# Designing a nanobody against shikimate kinase

The target is shikimate kinase from Flavobacteriaceae.

Target sequence: MKIFLCGYMGSGKSVVAKRLAEKLKFPLIDIDDQIALIEHKSIPEIFKSRGELFFRKRENQVLQDVLEDPASLLISLGGGTPCYANNLEMILNGKDSVLIYLKASVGFLTNRLASEKDTRPLISHLKSDEDLEDFIRKHLFERSYYYNQAHWKIPVEGKDIDSIVDEIIENLK

Starting nanobody, numbered sequentially along the chain: QLQLVESGGGLVQAGGSMRLSCAASRNPYLLLMGWHRQAPGKQRELVAKIFLRLTSYADSVKGRFTISRDNTKNTVYLQMNSLKVEDTAVYYCAAYNTIIGETYWGQGTQVTVSS

Modelled complex:
């Protein structure tokens, strides 16, 4: 069984992934972290030094390998992973594969990301909460075409991590 | 607990070849695995990493060294070709636990390249 998590930055995907992997006793693969570790560079440094096409090829290769593997795995996708190449199609058509979208509103994401703005290159230049909200609204709208194709959509607002994880486990039954 | 045991080190003449092995005590399947080395009086440095089919090499060894794995034997290999005296070091196998940010190390194997 392959369980894929997607969601916009600020949705809590990484924390949910870690807790879910602990409860399922599945190995956890974070696509972005694995690529960054193997390249010995941050994602922005990879884009700068090797280019985005290089990163997307690595990303696609990791997805192919994960889907071909017989082990049960939990895979945390990068925010852009579903949006490029045939990645979404491979995940949706994978044998015993489920894609879960951790869904959050623009307002929720804006509030959470406001405190993280300086550490995120895509939003670090935005000066007001209204500018941040407008950016997130447009960017999430573009990505939501891909995210909304997920097998399951789980609203995360107003829920603690354990409640989200328990909801996912219940839906796996 | 994951244990890593290196083997295959020894003495080799410059220009020669050697293959290092790293046996894992448990299935390290999907772990990021790698080789590091430490020459006398120097800091430990990365040599090569492998994750699934993805590989990465230090510039000093590109084109001469190849990292590979045998999933049926829980073993990672380092094939070292065109060896140079500066490749002389203790070589360490590593496994990277991305969940807790920890690295597991083997005991090391000595590689000595003579001129």
């Amino acid at each position: 069984m392959k369980i894929f998590l997607c969601g916009y930055m600020g949705s809590g995907k990484s924390v949910v992934a870690k807790r879910l992997a602990e409860k399922l006793k599945f190995p956890l693969i974070d696509i972005d972290d694995q690529i960054a570790l193997i390249e010995h560079k941050s994602i922005p440094e990879i884009f700068k030094s090797r280019g985005e096409l290089f990163f997307r090829k690595r990303e696609n290769q990791v997805l192919q390998d994960v889907l071909e593997d017989p082990a049960s795995l939990l895979i945390s996708l990068g925010g852009g992973t579903p949006c490029y190449a045939n990645n979404l199609e491979m995940i949706l058509n994978g044998k015993d594969s489920v894609l879960i979208y951790l869904k959050a509103s623009v307002g929720f994401l804006t509030n959470r990301l406001a405190s993280e703005k300086d550490t995120r290159p895509l939003i670090s230049h935005l000066k007001s909460d209204e500018d941040l909200e407008d950016f997130i609204r447009k960017h999430l709208f573009e990505r939501s075409y891909y995210y909304n194709q997920a097998h399951w959509k789980i609203p995360v607002e107003g829920k603690d991590i354990d409640s989200i994880v328990d909801e996912i486990i219940e839906n796996l039954k | 607990q994951l244990q890593l045991v290196e083997s295959g080190g020894g003495l080799v003449q410059a220009g020669g070849s050697m293959r290092l092995s790293c046996a894992a005590s448990r299935n390290p399947y999907l772990l990021l695995m790698g080789w590091h080395r430490q020459a006398p009086g120097k800091q430990r440095e990365l040599v090569a990493k492998i994750f699934l089919r993805l590989t990465s090499y230090a510039d000093s060894v590109k084109g001469r060294f190849t990292i590979s794995r045998d999933n049926t034997k829980n073993t990672v290999y380092l094939q070292m070709n065109s060896l140079k005296v500066e490749d002389t070091a203790v070589y360490y196998c590593a496994a990277y636990n991305t969940i807790i940010g920890e690295t597991y190390w083997g005991q090391g194997t000595q590689v000595t390249v003579s001129s």

All structures and binding changes described here come from computational prediction, not from laboratory measurement.

## The binder's three CDR loops

Round 1. Can R53K, which exchanges one positive side chain for another in CDR2, be made without losing binding?

Result: No, predicted binding drops. Neither the starting design nor the variant is placed reliably on the target, so contacts cannot explain why. The starting design remains the template, the best design so far and the one that receives the next mutation.

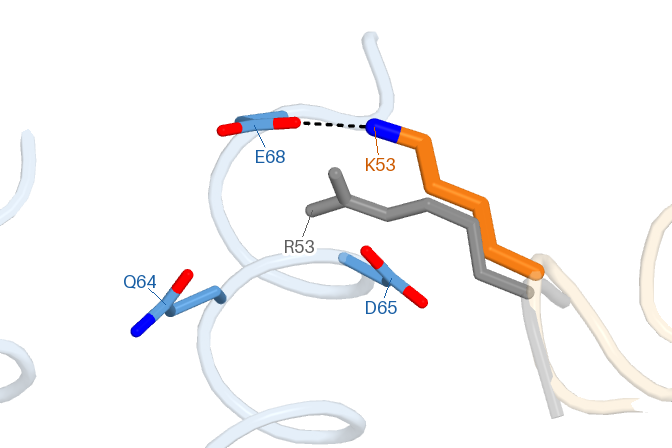
R53K near target Q64, D65 and E68, with the old side chain in gray, the new one in orange and target residues in blue. The close-ups each come from a single predicted structure, whose polar contacts are dashed; the text goes by what most predictions agree on, which may be fewer bonds.

Round 2. L30I/T98N moves a side-chain branch in CDR1 and replaces a hydroxyl with an amide in CDR3. What is the expected affinity change?

Result: A predicted decrease. The binding position is still uncertain, and the effects of the two mutations cannot be separated.

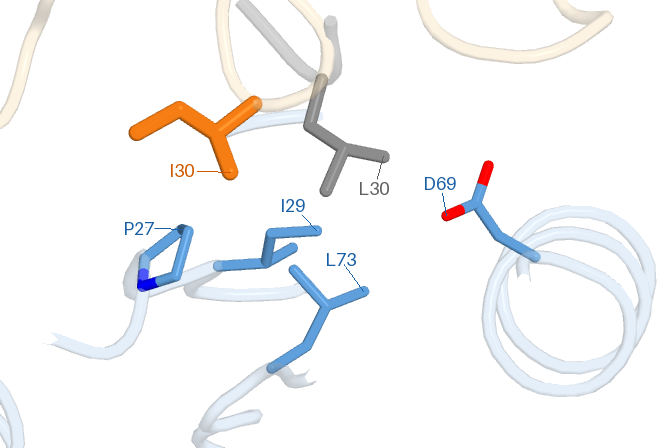
L30I with target P27, I29, D69 and L73.

Round 3. Y96H puts a smaller, more polar ring in CDR3. Is that bad news for binding?

Result: Yes, modelled binding suffers. There is no dependable model of the complex to suggest a cause.

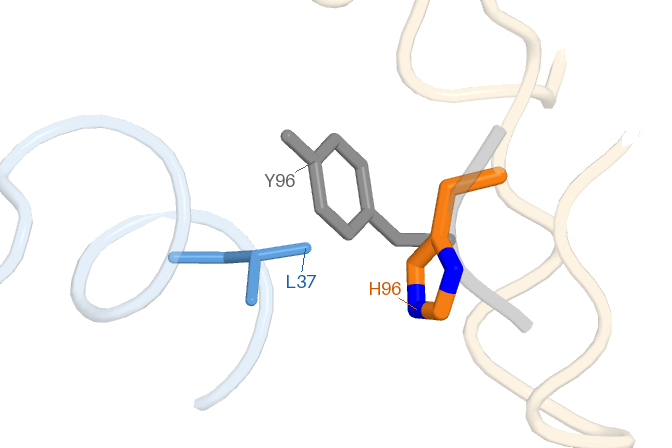
Y96H beside target L37.

Round 4. How does Y29F, which removes a hydroxyl from CDR1, change binding?

Result: It erodes predicted binding. Where either ring would sit on the target is unresolved.

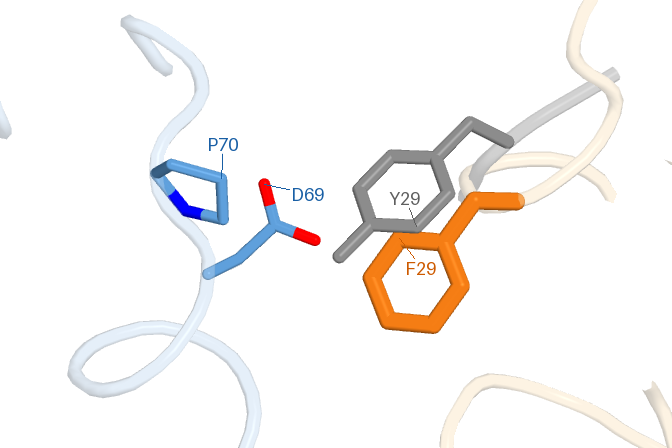
Y29F with target D69 and P70.

Round 5. L32F brings an aromatic ring into CDR1. Is binding better afterward, or not?

Result: Not better. It is computed to be worse, again without trustworthy contacts to interpret.

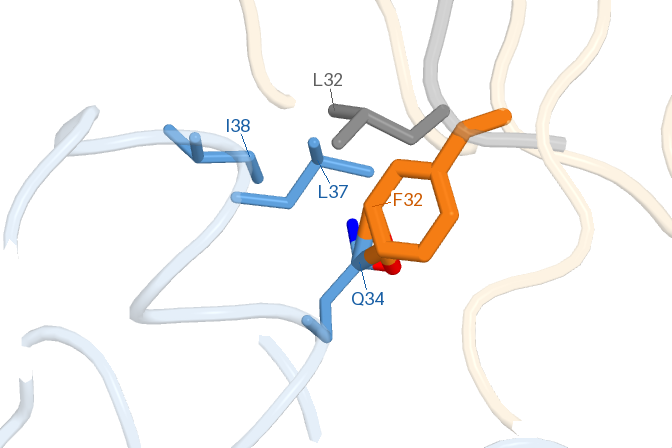
L32F near target Q34, L37 and I38.

Round 6. Can F51Y add a hydroxyl to a CDR2 ring at no cost to binding?

Result: No, binding is expected to drop. The placement stays uncertain, and the template is still the starting design.

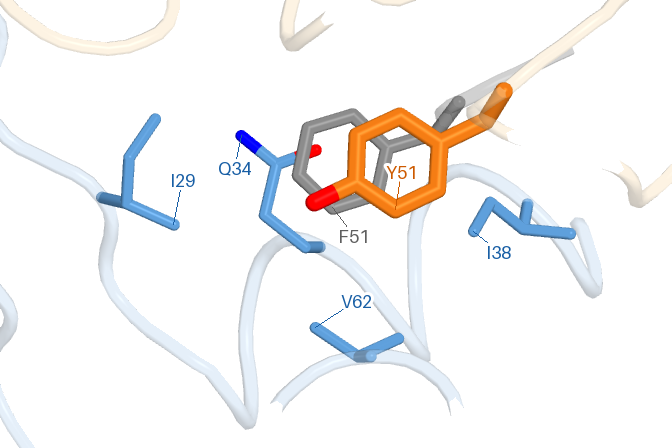
F51Y with target I29, Q34, I38 and V62.

## CDR1 positions 30 and 32

Round 7. L30F enlarges a hydrophobic CDR1 residue that has no established contacts. What affinity change is expected?

Result: A predicted increase, and L30F enters the template. The nanobody now takes a well-defined position, with its F30 against target I29 and L73 in strands and D69 and A71 in a loop. The broad ring probably covers this largely hydrophobic patch better than leucine does, helping to settle a poorly anchored binder.

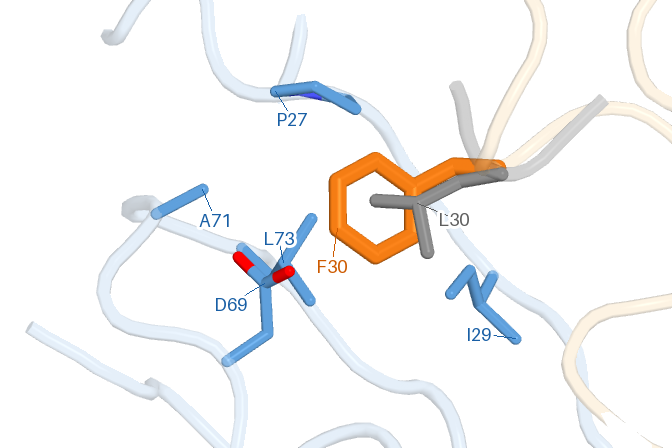
L30F with target P27, I29, D69, A71 and L73.

Round 8. In the new template, binder L32 rests against L37 and I38 on a target helix. Is L32F bad news in this setting?

Result: Yes, predicted binding suffers badly, and the defined placement is lost. Phenylalanine has now fared worse here in two backgrounds, which suggests that a bulky, rigid ring fits poorly against this helix.

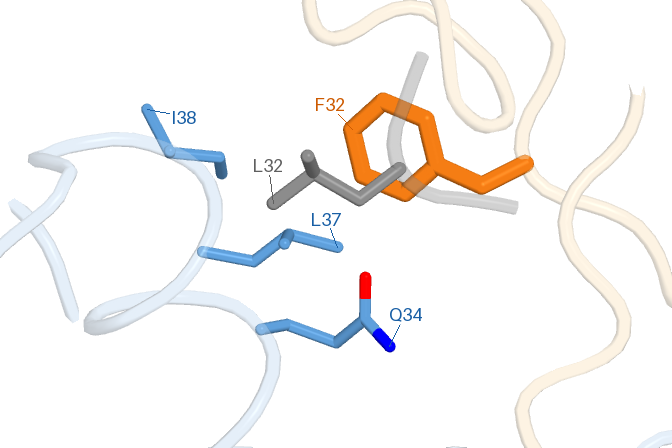
L32F beside target Q34, L37 and I38.

Round 9. Binder F30 touches target I29, D69, A71 and L73, while binder L32 touches target L37 and I38. How does F30L/L32D change binding?

Result: It severely erodes modelled binding, leaving no reliable arrangement of the complex. The pair undoes the helpful ring and puts a negative charge where two hydrophobic target side chains lay. Both could hurt, but the share due to aspartate is unknown.

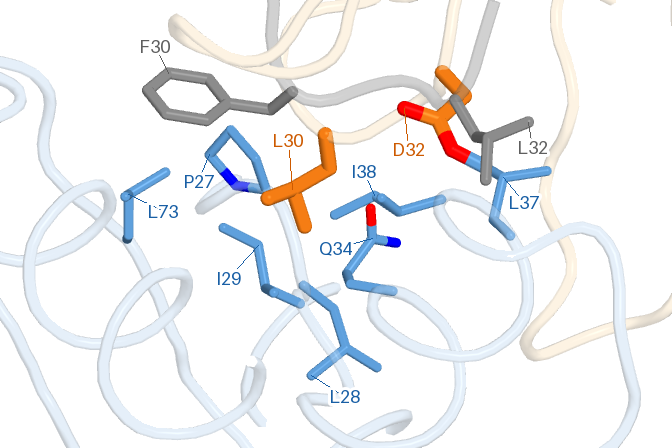
F30L/L32D with target P27, L28, I29, Q34, L37, I38 and L73.

## CDR1 together with CDR3 and CDR2

Round 10. Binder L32 lies against target L37 and I38, and I99 in CDR3 lies against target K18 and L28. Is binding better after L32M/I99N, or not?

Result: Far better in the prediction, and both mutations join the template. Binder M32 keeps target L37 and I38 and also reaches Q34. Binder N99 gives up target K18 but still touches L28, and now hydrogen bonds to its backbone. Flexible methionine may follow the helix surface more closely, while the amide may secure CDR3 to a target strand. Neither mutation is tested alone, so the credit belongs to the pair.

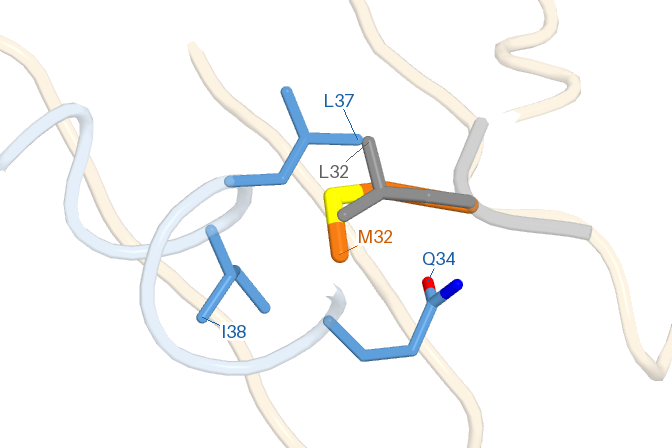
L32M with target Q34, L37 and I38.

Round 11. Binder F30 covers target I29, D69, A71 and L73. Binder R53 forms salt bridges with target D65 and E68, and its backbone hydrogen bonds to D65. Is F30I/R53K bad news?

Result: No, the prediction is about neutral, and the template stays as it is. Binder I30 makes no consistent contact. K53 keeps the backbone bond and the bridge to target E68, but loses the bridge to D65.

Nearby, binder Y29, L31 and L52 pick up target P27, I29 and V66 respectively, while binder M32 loses target Q34 and binder L54 loses target V62. This redistribution may compensate for the missing ring, which appears dispensable in this background.

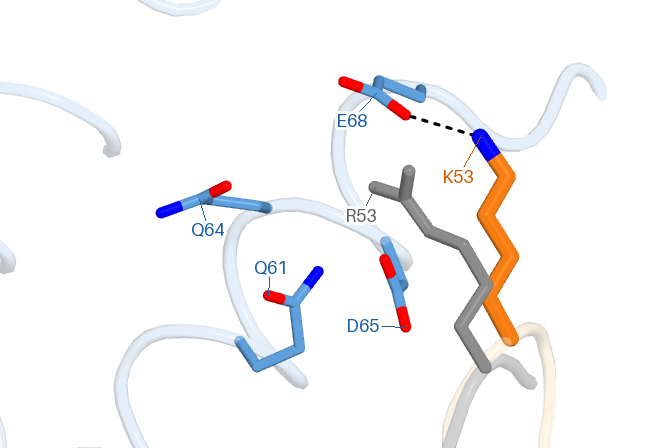
R53K with target Q61, Q64, D65 and E68.

## CDR2 and CDR3 along the target's helices

Round 12. Binder F51 in CDR2 nestles among target I29, Q34 and V62. What is the expected affinity change for F51A?

Result: A large predicted decrease, with no dependable binding position. The ring spans a strand and two helices of the target, and alanine's methyl group is probably too small to fill that space.

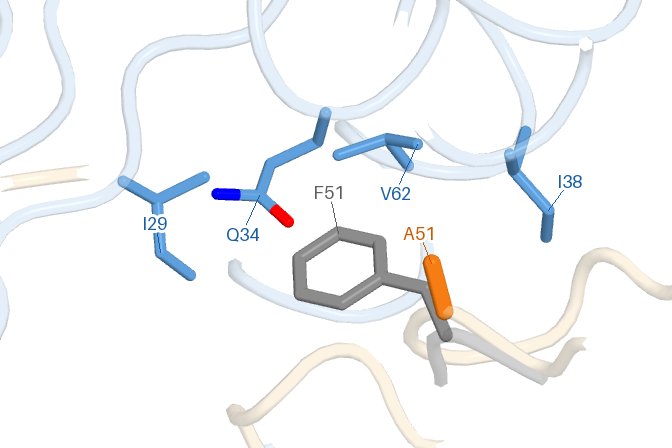
F51A laid onto the template's pose, with target I29, Q34, I38 and V62.

Round 13. Binder T98 in CDR3 hydrogen bonds to target Q34. Can T98Y be ordered without worry about losing binding?

Result: No, computed binding drops sharply. Y98 touches target D30 and D33 and hydrogen bonds to D33 instead of Q34. Meanwhile, binder N99 loses both its packing and its hydrogen bond with target L28, and binder R53 loses its backbone bond to target D65. The large ring seems to shift the binder, gaining local contacts at the expense of more useful ones.

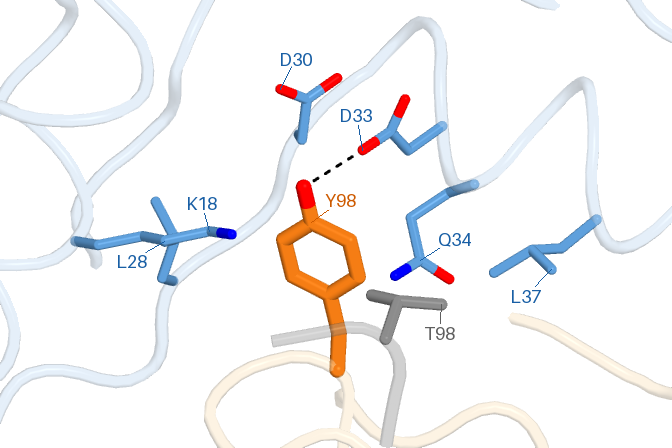
T98Y with target K18, L28, D30, D33, Q34 and L37.

Round 14. With binder F51 seated against target I29, Q34 and V62, how does F51Y change binding?

Result: It greatly weakens predicted binding, and the nanobody no longer docks convincingly. The direction matches round 6. A plausible reason is that this mostly nonpolar site lacks the room or a suitably placed partner for a hydroxyl.

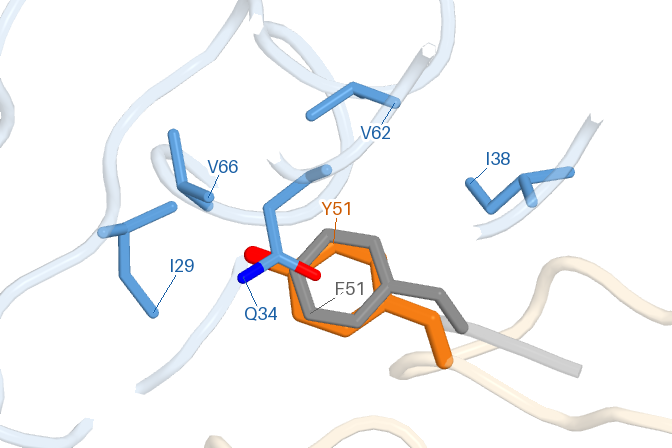
F51Y with target I29, Q34, I38, V62 and V66.

Round 15. Binder R53 pairs with target D65 and E68, and its neighbor L54 lies against target I38, R58, Q61 and V62. Is binding better after R53N/L54D, or not?

Result: Not better. It is modelled as far worse, and the placement becomes uncertain. Removing a positive charge and adding a negative one near an acidic patch is probably unfavorable, as is losing leucine's hydrophobic surface. Either mutation or both could be responsible.

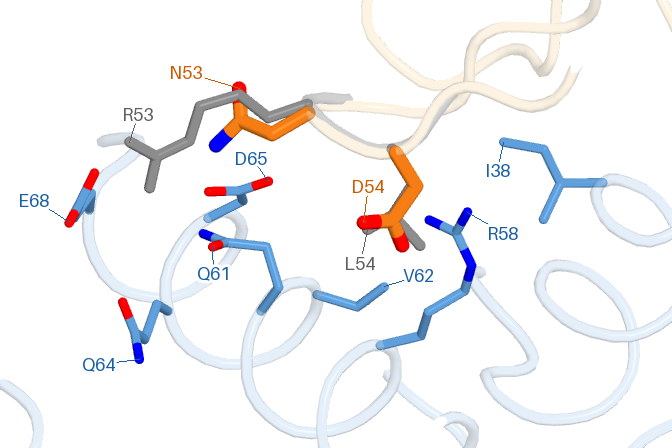
R53N/L54D laid onto the template's pose, with target I38, R58, Q61, V62, Q64, D65 and E68.

## Polar and charged positions

Round 16. Binder Y29 in CDR1 only grazes target D65 and D69. Can Y29K be made without sacrificing binding?

Result: Yes, binding is predicted to improve, and Y29K is carried forward. K29 forms a salt bridge with target D69, and binder F30 gains contact with target P27. A flexible, positive side chain likely suits this acidic loop better than a loosely engaged ring.

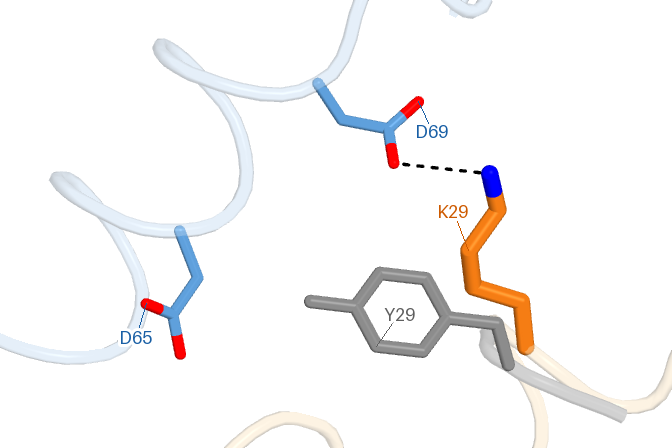
Y29K with target D65 and D69.

Round 17. Binder R53 touches target Q61 and D65, bridges to D65 and E68, and bonds to D65 through its own backbone. What affinity change is expected from R53K alone?

Result: None to speak of in the prediction, so the template keeps arginine. K53 loses target Q61 and the D65 salt bridge, but retains the E68 bridge and the packing and backbone bond with D65. Those contacts apparently suffice here. The same mutation fares worse in round 1, so its effect seems to depend on the rest of the design.

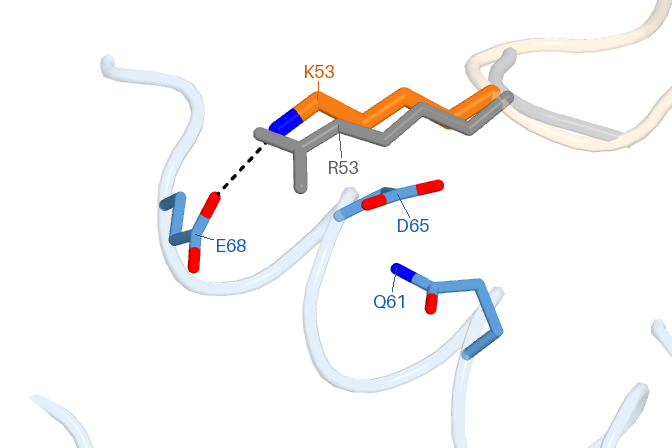
R53K with target Q61, D65 and E68.

Round 18. In CDR3, T98 hydrogen bonds to target Q34, while E102 has no lasting contact with the target. Is T98N/E102K bad news for binding?

Result: No, computed binding is about the same, and the pair is not adopted. N98 lacks the bond to target Q34 and only brushes D33 and L37, while binder K102 remains unengaged. That hydrogen bond may therefore be dispensable, unless the charge reversal masks its loss.

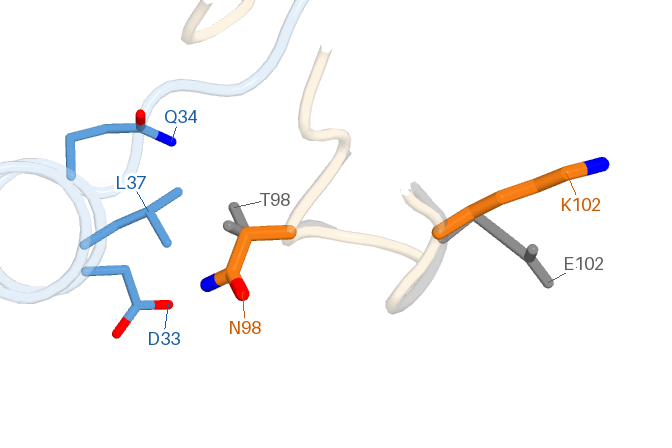
T98N/E102K with target D33, Q34 and L37.

## The assembled interface

The best design is the template from round 16, carrying Y29K/L30F/L32M/I99N. Its predicted binding is far better than that of the starting design, and its interface is modelled with confidence.

Final sequence: QLQLVESGGGLVQAGGSMRLSCAASRNPKFLMMGWHRQAPGKQRELVAKIFLRLTSYADSVKGRFTISRDNTKNTVYLQMNSLKVEDTAVYYCAAYNTNIGETYWGQGTQVTVSS

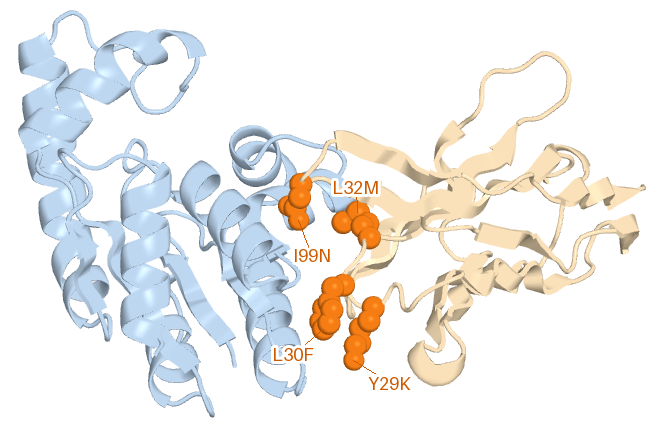
The whole final complex, with the target in pale blue, the binder in pale orange and the side chains of Y29K/L30F/L32M/I99N as orange spheres.

## What this target wants from a binder

The predictions favor well-fitted hydrophobic side chains over target I29, L37, I38, V62 and L73. Binder position 51 prefers phenylalanine to both alanine and tyrosine, with L54 packing alongside it. Position 32 suits a flexible, nonaromatic side chain, and methionine there is favored in combination with N99. Phenylalanine at 30 helps establish the interface, although a more developed design tolerates isoleucine together with R53K.

Facing the target's acidic D65, E68 and D69, the predictions favor positive charge: lysine at binder position 29, and arginine or, once the interface is established, lysine at 53. In CDR3 they favor compact polar residues, with threonine at 98 and an asparagine at 99 that bonds to the backbone of target L28. Binder K49 and S56 also hydrogen bond to the target's backbone, at L37 and I38, but their importance is untested.

The changes to avoid, on these predictions, are an aromatic ring at binder position 32 or 98, and either removing the ring or adding a hydroxyl at 51. Aspartate at 32 or 54 also looks unfavorable, although each is tried only alongside another mutation.